Target, a DUF302 domain-containing protein from Rhodobacterales: MAEHHGQHGGNGMMHDEMNMPMLNGKNTTQDEVDDLRALFTNHLDITRSVEMLPNGIRTVTETENAALRDALVSHVSVMITRVDAGDDPEIPIQSLMLTPIFEGGNTITTEINPTEMGVEVIQTSTDPKVVEALQKHANEVSDLAARGMDAVHEQMMSRSH

Starting minibinder, 77 residues: QEERNKEKEEIMLAHLLLLKKMLKKIQKEKKITEDELEFIRILLRKIFKEPSKTEKKKKLKKEAKEIEKEIKKIKKQ

The target site includes helical residues around Asp31 and from Arg69 to Arg82, plus a strand and loop from Thr110 to Val119. The binder meets it with two helices. All structures and binding changes here come from computation, and none has been checked by experiment. Each candidate makes one edit to the incumbent, the best design so far.

## Position 21

Binder Lys21, in the first helix, hydrogen-bonds to the backbone of target Thr110. What does K21M do?

Predicted binding is greatly reduced, and the edit is dropped. No reliable bound arrangement emerges, so new contacts cannot be read. Methionine cannot donate lysine's side-chain hydrogen bond, but that may not be the whole explanation.

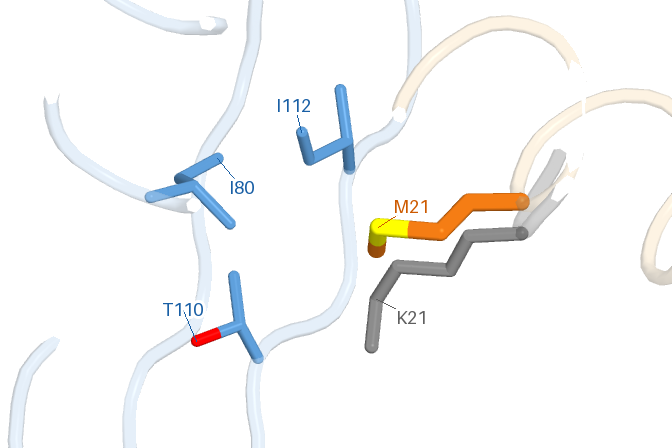
K21M near target Ile80, Thr110 and Ile112, with the old side chain gray, the new one orange and target residues blue. Throughout, dashed lines are the polar contacts of just the one model drawn; only those that persist from model to model count as bonds in the text.

## Position 10

Binder Glu10, also in the first helix, only grazes target Thr29. How does E10F fare?

It is predicted to boost binding and becomes the incumbent. Phe10 rests against target Val78 and Arg82. The ring probably covers nonpolar surface that glutamate left unused.

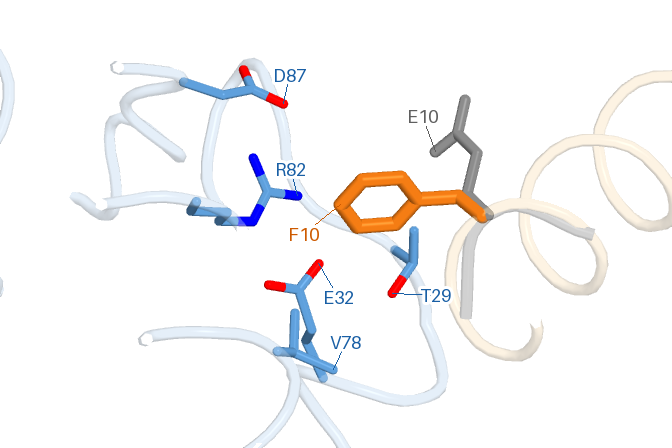
E10F with target Thr29, Glu32, Val78, Arg82 and Asp87.

## Position 8

Binder Lys8 lies against target Asp31 and forms a salt bridge with it. Does K8R, which keeps the charge, matter?

Predicted binding is weaker, so lysine stays. Arginine makes the same contacts, while distant binder Lys25 loses a hydrogen bond to the backbone of target Ile112. The local contacts do not explain the decline.

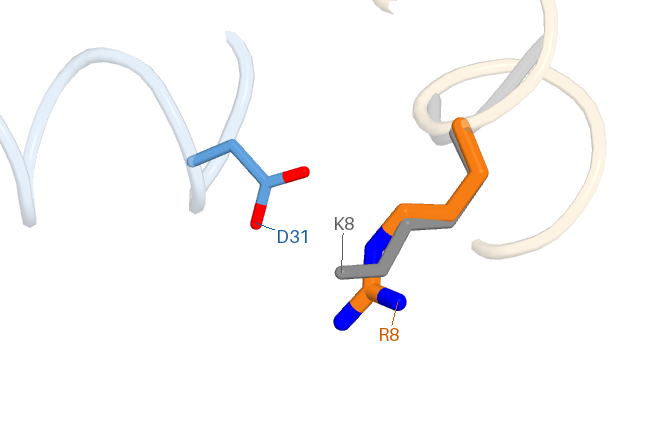
K8R beside target Asp31.

## Position 46

In the second helix, binder Lys46 touches target Asp70 and Ser74. What follows from K46L?

This candidate is predicted to bind more tightly and takes over, carrying Phe10 with it. Leu46 touches only Ser74, and binder Leu18 gains contact with target Ile112, though hydrogen bonds to target Ser77 and Ile112 disappear. Leucine may be easier to bury here than a charged side chain.

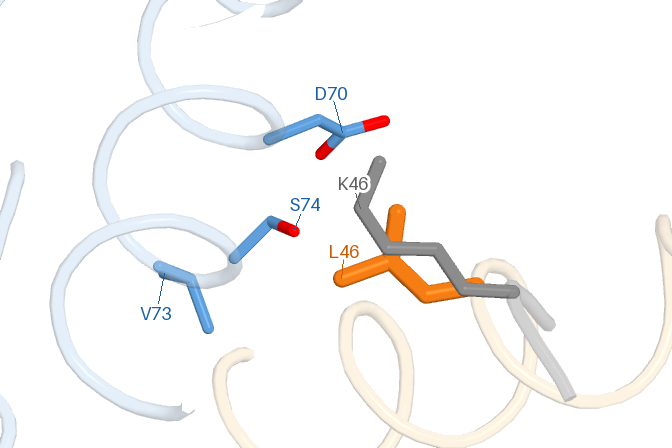
K46L with target Asp70, Val73 and Ser74.

## Position 11

Binder Ile11 nestles against target Thr29, Asp31 and Val78. What happens with its isomer, in I11L?

Predicted binding is essentially unchanged, and Ile11 remains. Leucine keeps only the Asp31 contact, while binder His15 regains a hydrogen bond to target Ser77, perhaps offsetting the loss.

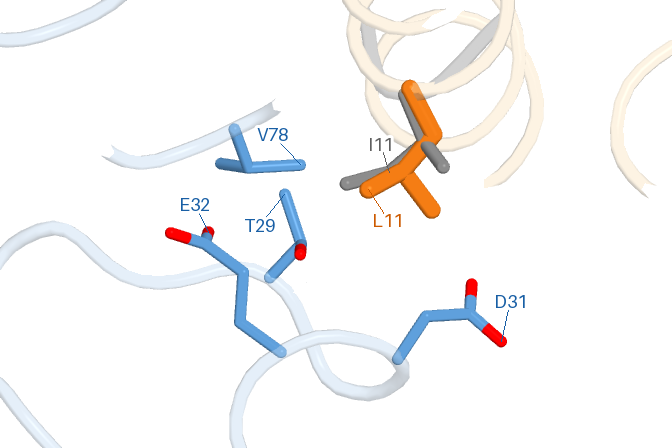
I11L among target Thr29, Asp31, Glu32 and Val78.

## Position 35

Binder Asp35, in the second helix, lies along target Pro114, Thr115 and Glu116 and hydrogen-bonds to the Glu116 backbone. What does D35Y change?

Predicted binding holds about level, so the incumbent stands. Tyrosine touches all three residues without the hydrogen bond, suggesting that the bond is dispensable or the ring compensates.

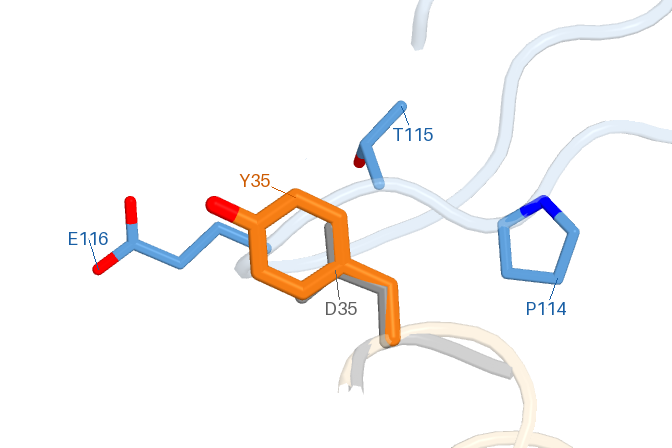
D35Y along target Pro114, Thr115 and Glu116.

## Position 14

Binder Ala14 sits against target Val78 and Thr81. How does the first helix take A14P?

The edit is predicted to weaken binding and is set aside. Proline keeps both contacts, and hydrogen bonds to target Ser77 appear. However, binder Lys8 loses its salt bridge, Glu7 loses its bond to target Gln30, and binder Glu50 nears the like-charged target Asp31. Proline may distort the helix and shift its seating.

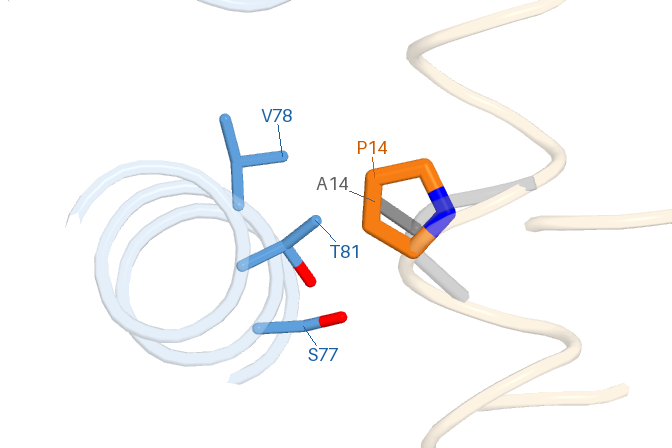
A14P facing target Ser77, Val78 and Thr81.

## Position 14 again

With binder Ala14 still against target Val78 and Thr81, what about A14I?

Predicted binding is much weaker, and alanine stays. Isoleucine adds contact with target Ser77, but binder Phe10, Ile11 and Leu18 each lose a contact, and Glu50 again approaches target Asp31. Both replacements suggest a tight spot, where anything larger than alanine disturbs the neighbors.

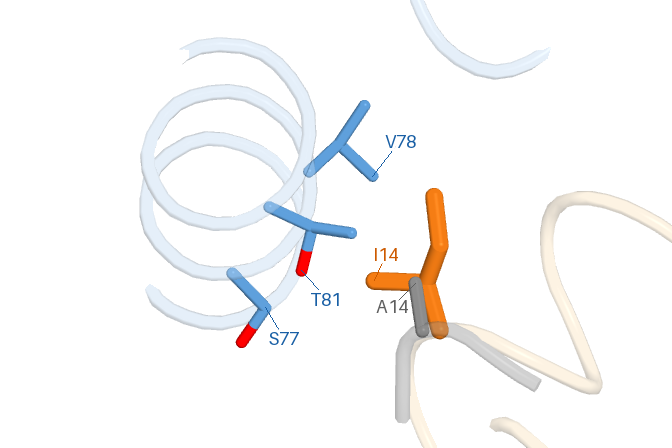
A14I facing target Ser77, Val78 and Thr81.

## Position 18

One helical turn along, binder Leu18 touches target Ser77 and Ile112. Does L18M make a difference?

Predicted binding scarcely moves, and leucine is retained. Methionine, similarly nonpolar, keeps both contacts, and binder Met22 also reaches Ile112. Binder Lys21 trades its Thr110 bond for a salt bridge with target Asp84, so that particular bond appears replaceable.

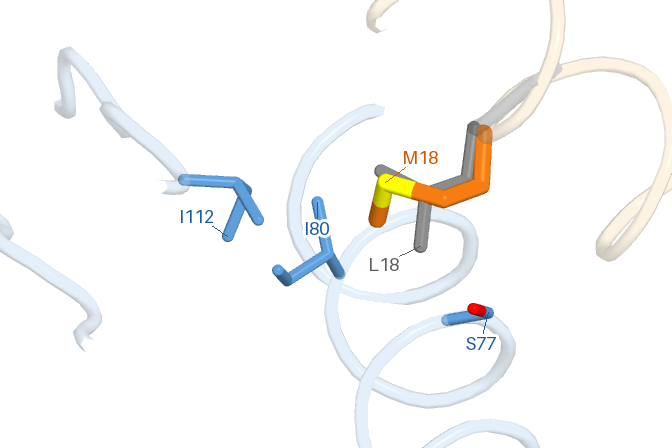
L18M with target Ser77, Ile80 and Ile112.

## Position 4

Near the start of the binder, Arg4 leans on target Gln30. What comes of R4H?

Predicted binding is about the same, leaving the incumbent in place. Histidine makes no lasting contact with the target, so this peripheral position probably contributes little.

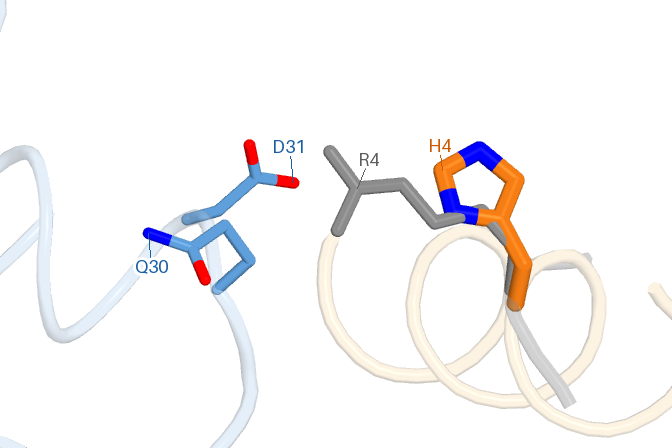
R4H near target Gln30 and Asp31.

## Position 7

Binder Glu7 touches target Thr29 and hydrogen-bonds to the backbone of Gln30. What if E7Q removes its charge?

There is no clear change in predicted binding, and Glu7 is kept. Glutamine preserves both interactions, implying that shape and hydrogen bonding matter more here than charge.

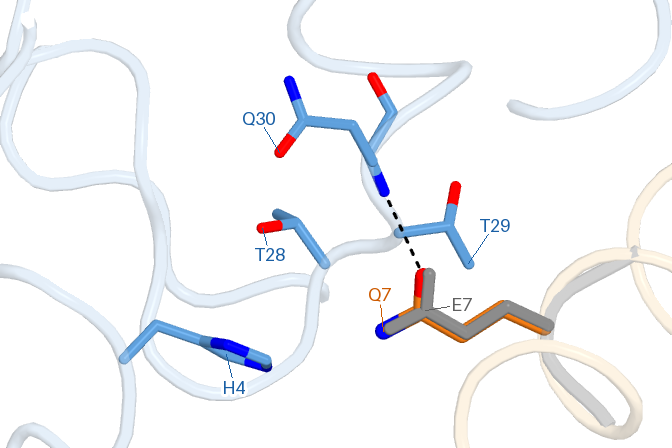
E7Q with target His4, Thr28, Thr29 and Gln30.

## Position 22

Binder Met22, in the first helix, reaches target Pro114. How does the shorter side chain of M22V do?

The candidate is predicted to bind about as well, and is not adopted. Valine has no consistent target contact, which suggests that methionine's touch adds little.

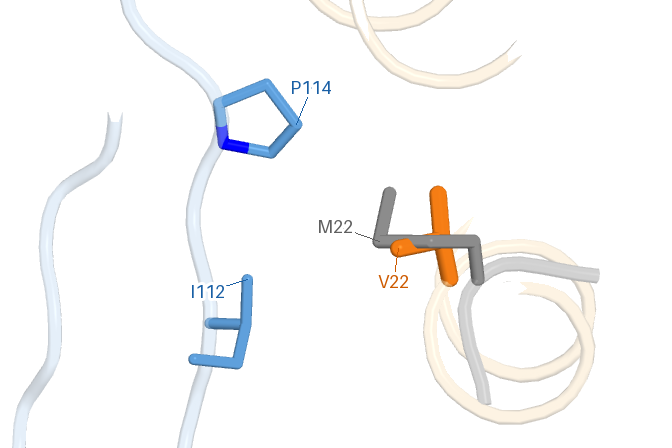
M22V near target Ile112 and Pro114.

## Position 35 again

Binder Asp35 still contacts target Pro114 through Glu116, with its hydrogen bond to the Glu116 backbone. What does D35T do?

It leaves predicted binding roughly unchanged, so aspartate stays. Threonine touches only Pro114 and Thr115. Elsewhere, binder Lys21 loses its Thr110 bond, and Glu36 and Phe39 each lose a contact. Together with the tyrosine result, this points to a tolerant position.

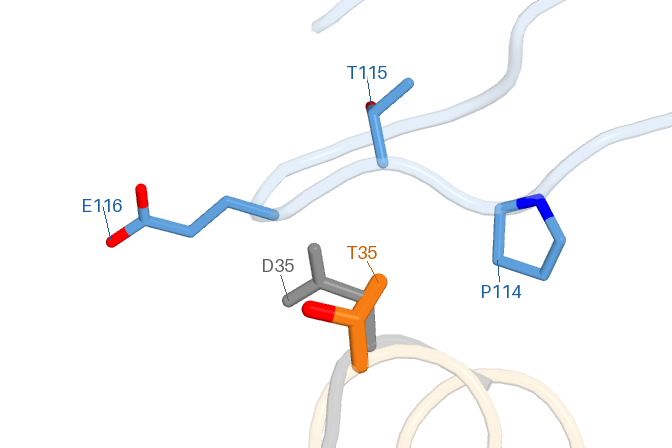
D35T along target Pro114, Thr115 and Glu116.

## Position 46 again

Binder Leu46 rests on target Ser74. What is the effect of L46Q?

It is predicted to diminish binding, and leucine remains. Glutamine leaves Ser74 and only brushes target Asp70. Since leucine outperforms both lysine and glutamine, nonpolar character probably counts for more than simply lacking a charge.

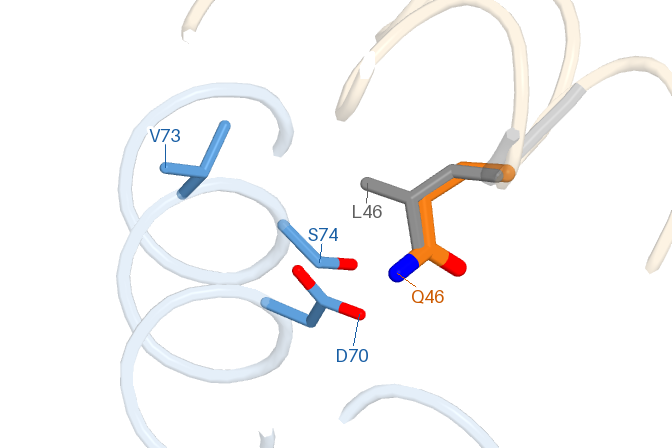
L46Q with target Asp70, Val73 and Ser74.

## Position 43

Binder Leu43, in the second helix, presses on target Val73. Does trimming it with L43V matter?

Predicted binding stays much the same, and the incumbent holds. Valine hardly reaches Val73, while binder His15 recovers its bond to target Ser77. Binder Phe39 and Ile42 also cover Val73, which may cushion the loss.

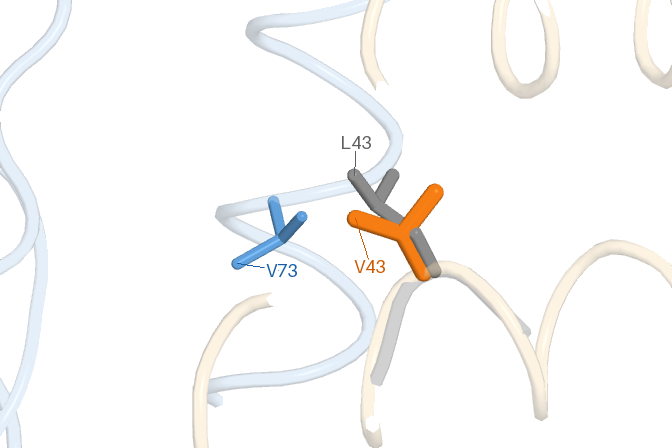
L43V beside target Val73.

## Position 45

Binder Arg45 forms a salt bridge with target Asp70. Where does R45Y lead?

The edit has little effect on predicted binding and is not kept. Tyrosine merely skims Asp70. The bridge may be worth little because water competes for exposed charges.

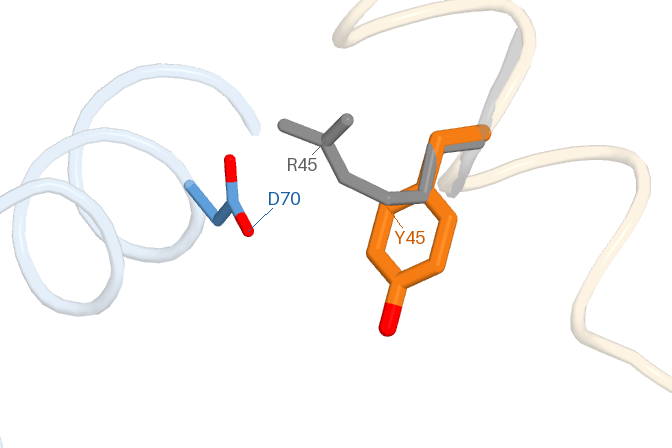
R45Y beside target Asp70.

## What this target wants

The best design carries E10F and K46L, and is predicted to bind far more tightly than the starting binder: QEERNKEKEFIMLAHLLLLKKMLKKIQKEKKITEDELEFIRILLRLIFKEPSKTEKKKKLKKEAKEIEKEIKKIKKQ

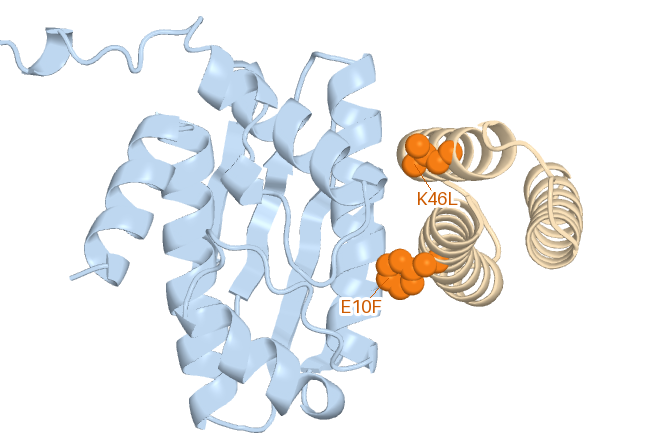
The final complex, with the target pale blue, the binder pale orange and side chains that differ from the start as orange spheres.

On the binder's first helix, the predictions favor an aromatic ring at position 10 against target Val78 and Arg82, and a small alanine at 14 against Val78 and Thr81. They prefer lysine to arginine at 8, beside target Asp31, and lysine to methionine at 21, near target Thr110. Either nonpolar residue tried suits 11 and 18.

On the second helix, they favor leucine at 46 against target Ser74. Binder Phe39 and Ile42 cover target Val73 and its surroundings, and His15 on the first helix bonds to Ser74, but these three are never edited, so their importance is untested.

Binder positions 4, 7, 22, 35, 43 and 45 tolerate the edits tried, without predicted gain. The predictions argue against bulk or proline at 14, methionine at 21, arginine at 8, and lysine or glutamine at 46.